A leucine on a hydrophobic loop, just ahead of a short helix, is the landmark of this site on a bacterial SRPBCC family protein. Loop, helix and neighboring methionine-bearing strands form a largely nonpolar surface, met here by an 81-residue minibinder.

Target sequence: MHRREAFVAKVQKTITIAAPVEKVFAFMLEPSNLPEVWPSMVEVKDVQRQPNGGYNFSWVYKMAGMRIDGASETTEHVLNKRVVTRSTKGIQSRFVWTYQPEGAGTRVTVEVEYTVPVPVLGKIAEAVIVKQNEHEAEILLANLKARMEG

Starting binder: ENYHFLPKDQAAVDEMERIAEAHFTPEERPILKRVFDRLVYAPQRGQFTADMVDALNDREMRLLHKAIYLLAFVAEAEARQ

Here is the predicted structure of the unmutated complex.
């Protein structure tokens, strides 16, 4: 019997925020701020600054009522433009945050890639995971907008 | 676009049954089974689209979502025990 390996679920969402790019970028760069806007990110701890200006940090993520421990590291940091993080423990994931000044505000795009080891459910699992992650990204960006504009 | 979950994949069926007993209530298990029967075992396997999950009500979607994540991440979830 042949099974396929894991698949990559990819989600991308964009929002415009009426706040300066420096403010929006600085808020999202600091891992301790993430739980304020990211409901599934229940806890952040063990935050350590990296030489590249980013961070290593541990997290607790709530998905479908389950808590999963993990850790992430900043792999790219371009001040006021771009931050890439990848998981080093827990759910295998990669997040790309891009920031563009847009008038007096900021256009923020988040791109999320999850590697999902679900060989038995294939396209069903992909559809469900993508749909749920789209909703979560929309909530996260809306919370960030409210926080930055408020 | 091929489904990889087949009725004859007994190891996958056994693992889903273990997860259902460990992480779902007796009231939830029949609902989850019906969802799997509709989406996975239906005669229309070759024509799955993302829109088919839109027909699930909120409870069905929550249970399916939980089951998928358990199948993918059960070791991490149970390690918090």
């Amino acid at each position: 019997m042949h099974r396929r390996e894991a698949f990559v679920a990819k989600v991308q969402k964009t929002i415009t925020i009426a706040a300066p790019v420096e403010k929006v970028f600085a808020f999202m760069l600091e891992p301790s701020n993430l739980p304020e806007v990211w409901p599934s990110m229940v806890e952040v701890k063990d935050v350590q600054r990296q030489p590249n200006g980013g961070y290593n940090f541990s997290w607790v993520y709530k998905m479908a009522g389950m808590r999963i421990d993990g850790a992430s590291e900043t792999t790219e940091h371009v001040l006021n433009k771009r931050v890439v993080t990848r998981s080093t423990k827990g759910i295998q994931s990669r997040f790309v945050w891009t920031y563009q000044p847009e008038g007096a505000g900021t256009r923020v795009t988040v791109e999320v890639e999850y590697t999902v080891p679900v060989p038995v459910l294939g396209k069903i699992a992909e559809a469900v995971i993508v749909k749920q992650n789209e909703h979560e990204a929309e909530i996260l960006l809306a919370n960030l907008k409210a926080r930055m504009e408020g | 676009e091929n489904y990889h979950f087949l009725p004859k994949d007994q190891a996958a069926v056994d693992e889903m049954e273990r997860i259902a007993e460990a992480h779902f209530t007796p009231e939830e298990r029949p609902i989850l089974k019906r969802v799997f029967d509709r989406l996975v075992y239906a005669p229309q396997r070759g024509q799955f689209t993302a829109d088919m999950v839109d027909a699930l009500n909120d409870r069905e979607m929550r249970l399916l979502h939980k089951a998928i994540y358990l199948l993918a991440f059960v070791a991490e979830a149970e390690a918090r025990q």

Every statement about binding rests on a predicted interface, so structures and outcomes alike are computed, not measured. Each candidate is built on the best design so far and compared with it.

The first candidate has methionine in place of His4, a binder loop residue with no lasting target contact. In silico, its affinity is on par with that of the starting design. Met4 only grazes target Lys123, probably too lightly to matter, and histidine stays.

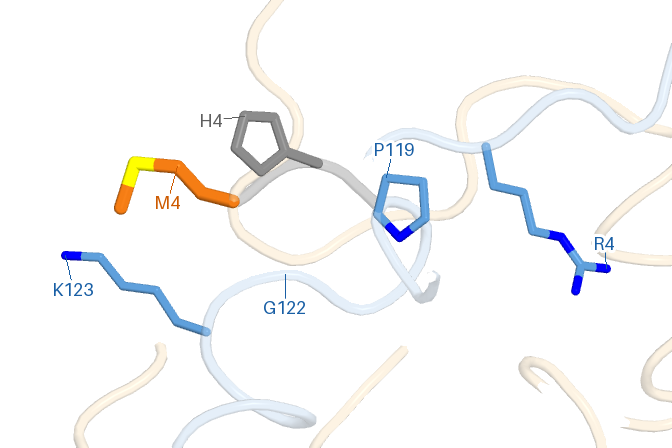
Methionine (orange) in place of His4 (gray), with target residues including Pro119, Gly122 and Lys123 in blue. Only one of the repeated predictions is pictured each time, with dashes for its possible hydrogen bonds; some don't hold up in repeat predictions, and the text doesn't count them.

Valine in place of Glu1 alters the binder's N-terminus, which rests against target Lys123. The predicted interaction keeps its strength. Val1 makes no persistent contact, suggesting that the original one contributes little, and the mutation is not retained.

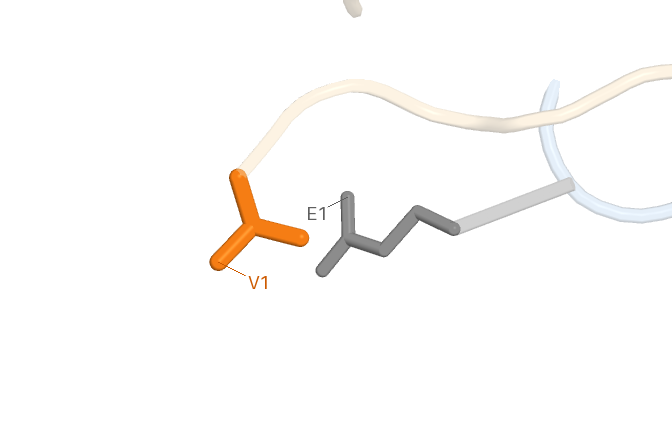
Valine in place of Glu1, with the old binder overlaid on the new pose.

Phenylalanine in place of Met61 changes a residue of binder helix 4 that touches target Val128. The modelled bond with the target is far stronger, and the mutation is carried forward. Phe61 spans target Val128, Lys131 and Gln132, while some contacts shift farther along helix 4. A broad, rigid ring probably covers this face of the target helix better than flexible methionine.

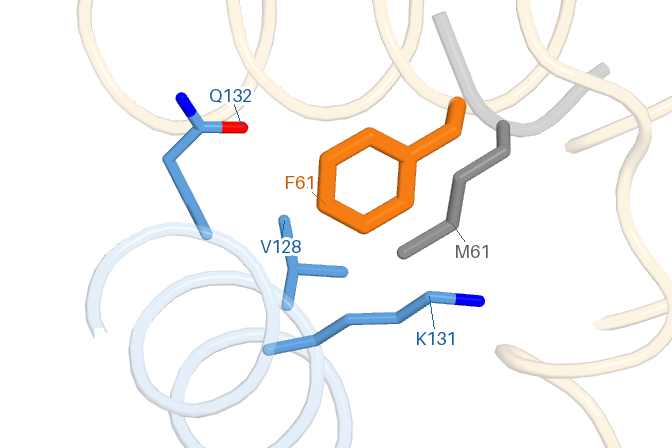
Phenylalanine in place of Met61, with target Val128, Lys131 and Gln132.

Tyrosine in place of Asp9, in binder helix 1, replaces a side chain hydrogen-bonded to the backbone of target Leu121. Computed affinity is about level with the best design so far, which keeps aspartate. Tyr9 lies against target Val120, so new packing may simply offset the lost hydrogen bond.

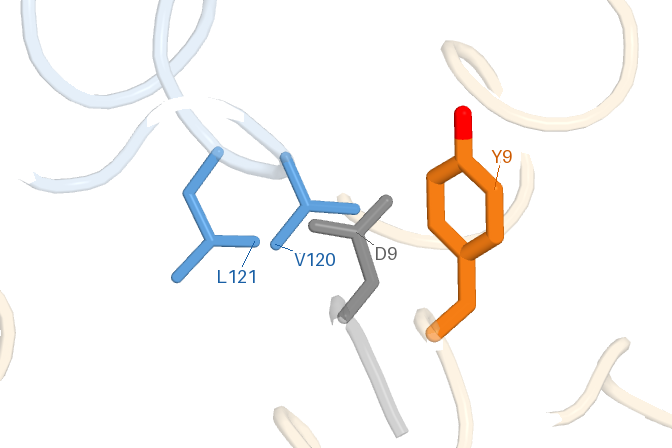
Tyrosine in place of Asp9, with target Val120 and Leu121.

Valine in place of Tyr69 shortens a helix 4 side chain that reaches target Met63, Met66, Ile68 and Ile91. The predicted interaction gains strength, and valine is adopted. Val69 contacts target Met63, Ala64 and Met66, and binder His65 now also meets that alanine. The smaller residue may let the helix settle more comfortably against the strands.

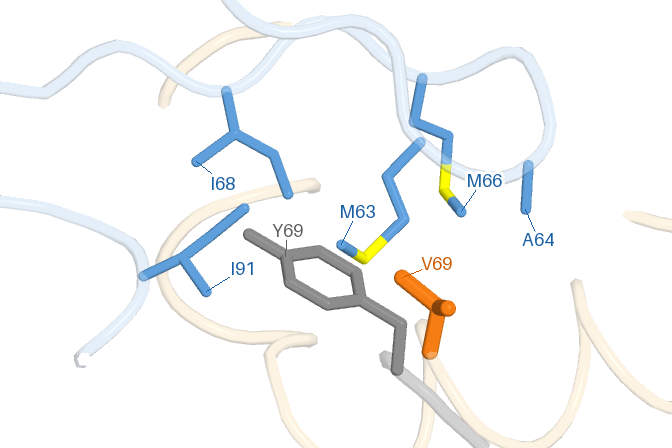
Valine in place of Tyr69, with target Met63, Ala64, Met66, Ile68 and Ile91.

The next candidate carries methionine in place of His65, which touches target Ala64, Val128 and Gln132 from helix 4. Its bond with the target is predicted to be weaker, so histidine remains. Met65 keeps the latter contacts but loses target Ala64, and binder Phe61 parts from target Gln132. The compact, polar ring seems better shaped to bridge the target's loop and helix.

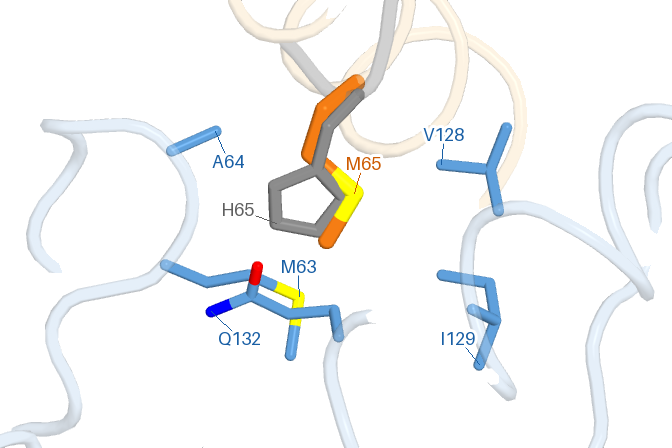
Methionine in place of His65, with target residues including Ala64, Val128 and Gln132.

Arginine in place of Leu70 puts a charge where helix 4 meets target Met66. Modelled affinity is essentially unchanged, and leucine stays. Arg70 touches the same methionine, plausibly because its aliphatic stem can stand in for leucine.

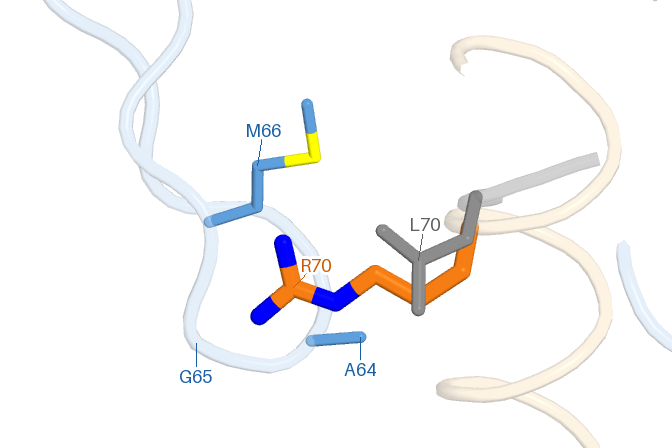
Arginine in place of Leu70, with target Ala64, Gly65 and Met66.

Leucine in place of Pro43 alters a position in binder helix 2 that has no stable target contact. The computed interaction gains strength, making this the best design so far. Leu43 nestles against target Leu121, Lys123 and Ile124, and binder Leu39 takes over from Val40 in touching that isoleucine. The added nonpolar burial apparently outweighs a lost salt bridge between binder Asp54 and target Lys131.

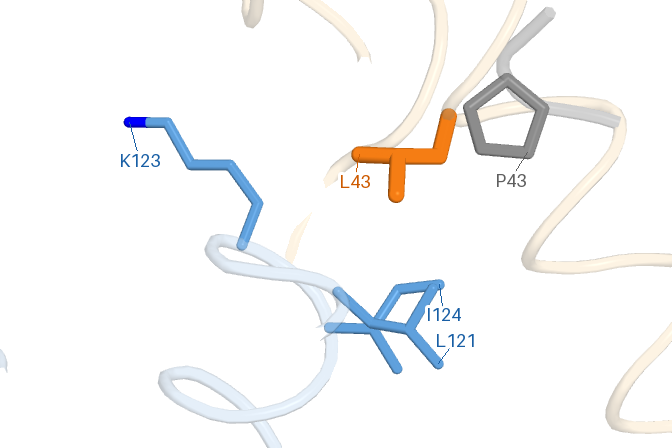
Leucine in place of Pro43, with target Leu121, Lys123 and Ile124.

Isoleucine in place of Phe48 changes a binder loop residue lying across target Lys123, Ile124 and Ala127. The bond with the target is expected to be weaker, and phenylalanine is kept. Ile48 falls short of target Ala127, and although binder Asp54 regains its salt bridge, the ring's reach appears to matter more.

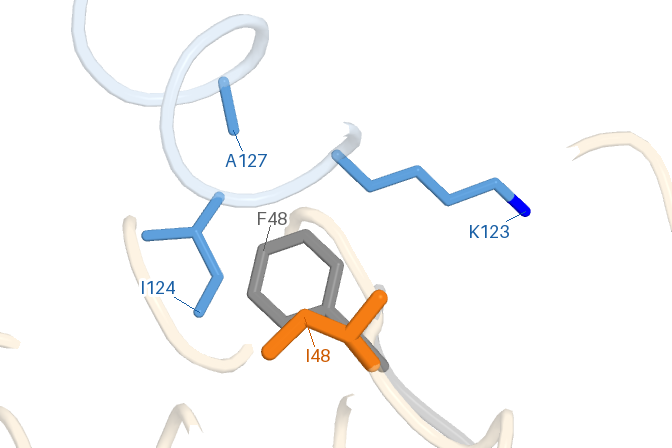
Isoleucine in place of Phe48, with target Lys123, Ile124 and Ala127.

One candidate combines tyrosine in place of Asp9, glutamine in place of Leu43 and serine in place of Glu76. Beforehand, Asp9 touches target Leu121 and hydrogen-bonds to its backbone, Leu43 contacts target Leu121, Lys123 and Ile124, and Glu76 in helix 4 has no steady partner on the target. In silico, affinity improves, and all three mutations go forward. Tyr9 rests on target Val120, Gln43 hydrogen-bonds to that valine's backbone while still touching target Leu121 and Ile124, and Ser76 stays unengaged. Gln43 may make up for the hydrogen bond given up at position 9, but no single mutation can be credited.

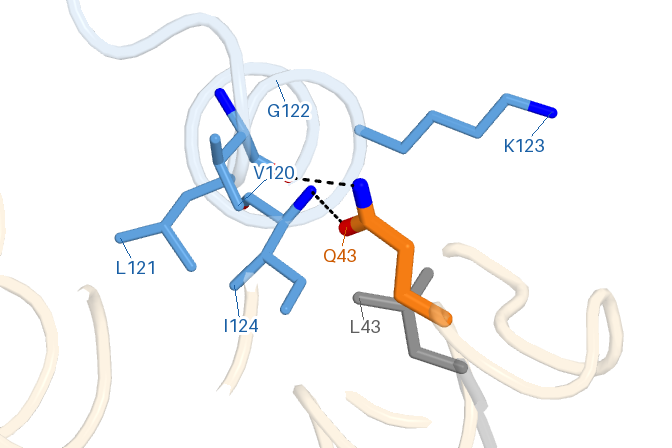
Glutamine in place of Leu43, with target residues Val120 through Ile124.

Valine in place of the binder's Ile68 trims a helix 4 residue seated on target Ala125, Val128 and Ile129. The predicted interaction holds its strength, and the design keeps isoleucine. Val68 reaches the same residues, which suggests that the extra carbon is dispensable.

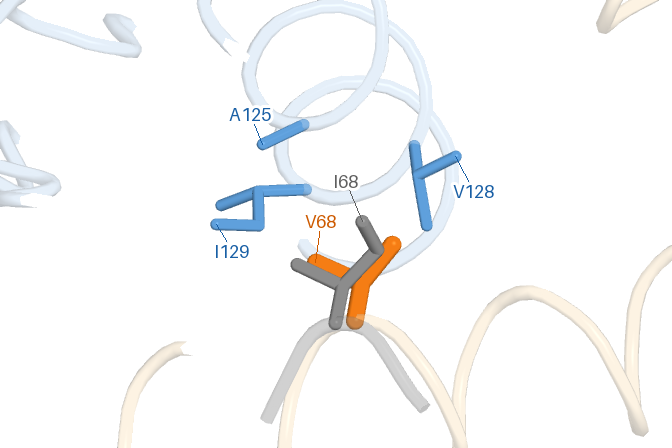
Valine in place of binder Ile68, with target Ala125, Val128 and Ile129.

Tyrosine in place of Phe61 adds a hydroxyl to the binder ring that now contacts target Val128 and Lys131. The modelled bond with the target is far weaker, and the mutation is dropped. Tyr61 still touches target Val128 and hydrogen-bonds to its backbone, but leaves Lys131. Accommodating the hydroxyl may displace the ring and cost more in desolvation than the hydrogen bond repays.

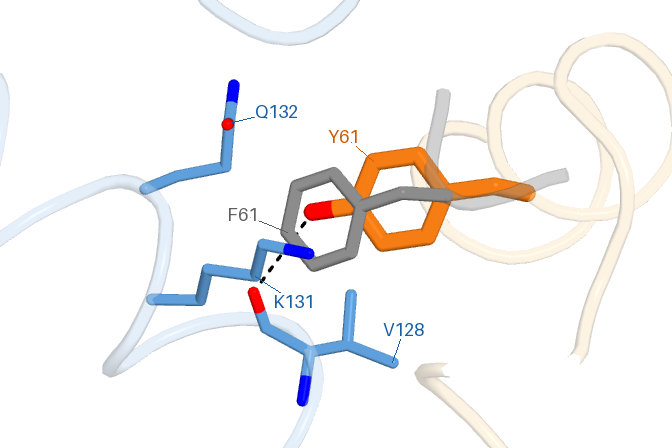
Tyrosine in place of Phe61, with target Val128, Lys131 and Gln132.

Tryptophan in place of Val53 enlarges a residue of binder helix 3 that sits against target Ala127 and Val128. Computed affinity declines sharply, so valine stays. Trp53 retains those partners and adds target Ile124. The contacts alone do not explain the loss, though the bulky indole may crowd the interface.

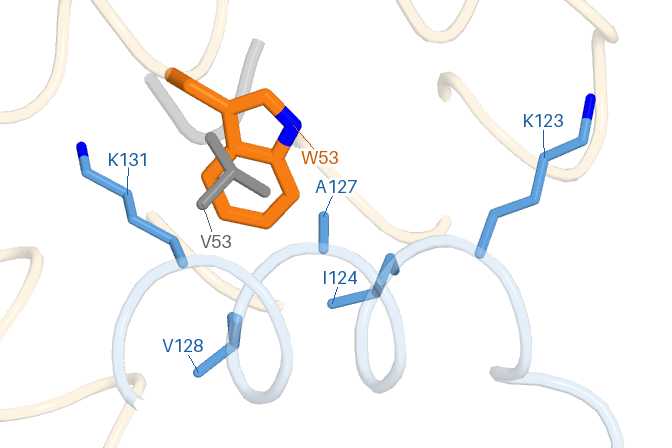
Tryptophan in place of Val53, with target residues including Ile124, Ala127 and Val128.

Tryptophan in place of Leu71 enlarges a helix 4 residue touching target Val118. The predicted interaction is about as strong as before, and leucine is retained. Trp71 spreads over target Val118, Val120 and Leu121, but binder Ala12 and Gln43 trade their contacts with Leu121 for others, so gains and losses may cancel.

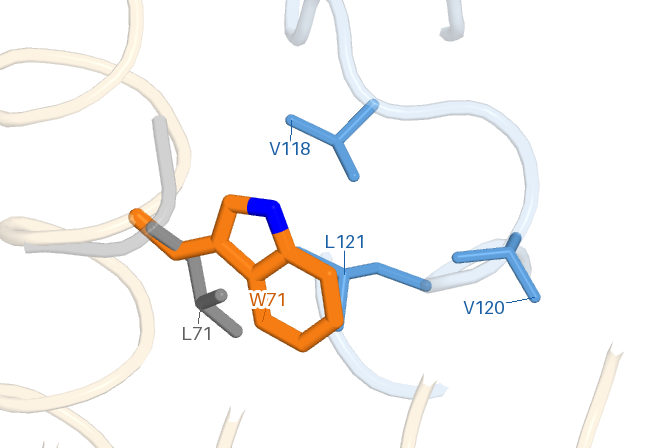
Tryptophan in place of Leu71, with target Val118, Val120 and Leu121.

Serine in place of Val53 puts a small polar group where the binder meets target Ala127 and Val128. The bond with the target is computed to be weaker, and valine again stays. Ser53 merely brushes target Ala127 and Lys131, probably leaving the nonpolar patch poorly covered.

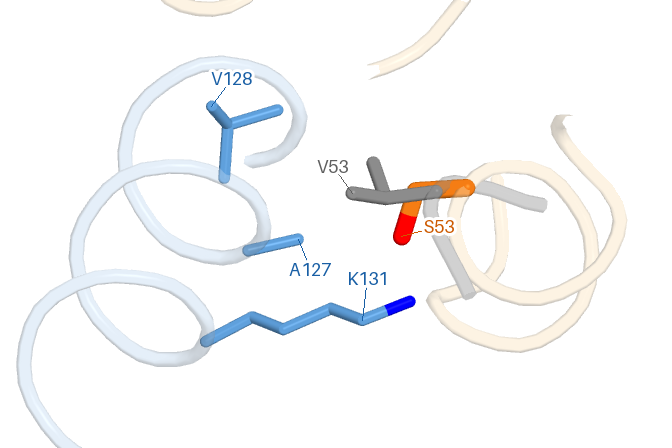
Serine in place of Val53, with target Ala127, Val128 and Lys131.

Tyrosine in place of Val69 restores the binder's starting residue at a position now touching target Met63 and Met66. In silico, affinity falls far below that of the best design so far, which keeps valine. Tyr69 holds both methionines and adds target Ile91, so lost contacts are not the explanation. As in the earlier comparison at this position, the ring may hinder close seating of helix 4.

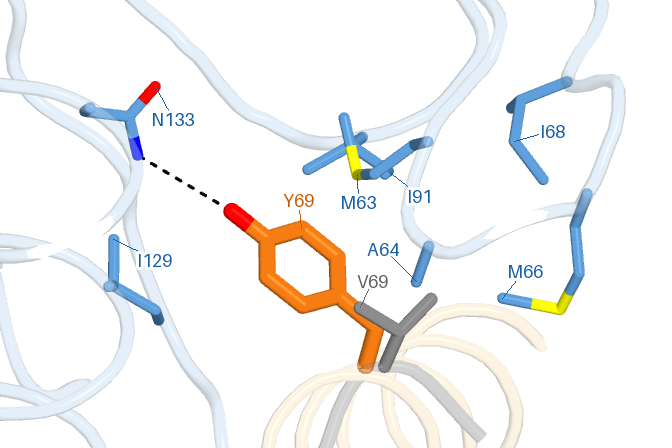
Tyrosine in place of Val69, with target residues including Met63, Met66 and Ile91.

The best design overall differs from the start by Tyr9, Gln43, Phe61, Val69 and Ser76, and is predicted to bind far more strongly, with a confidently modelled interface.

Final binder: ENYHFLPKYQAAVDEMERIAEAHFTPEERPILKRVFDRLVYAQQRGQFTADMVDALNDREFRLLHKAIVLLAFVASAEARQ

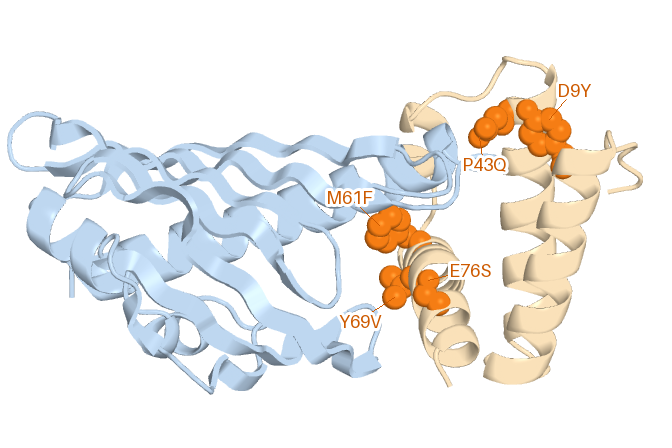
The final complex, with the target pale blue, the binder pale orange and side chains that differ from the start as orange spheres.

The predictions favor a binder that covers the target helix from Lys123 to Gln132 with well-fitted, mostly nonpolar side chains. On the binder, this means phenylalanine at 48 and 61, valine at 53, isoleucine or valine at 68, and histidine at 65 reaching across to target Ala64. A compact valine at binder position 69 suits target Met63 and Met66. Near the target's Val120 and Leu121 loop, binder position 43 does better with leucine than proline, and better again with glutamine accompanied by Tyr9 and Ser76. The mutations tried at binder positions 1, 4, 70 and 71 make little predicted difference. The models disfavor tyrosine at 61 or 69, tryptophan or serine at 53, isoleucine at 48 and methionine at 65, and they reward fit more consistently than added contact.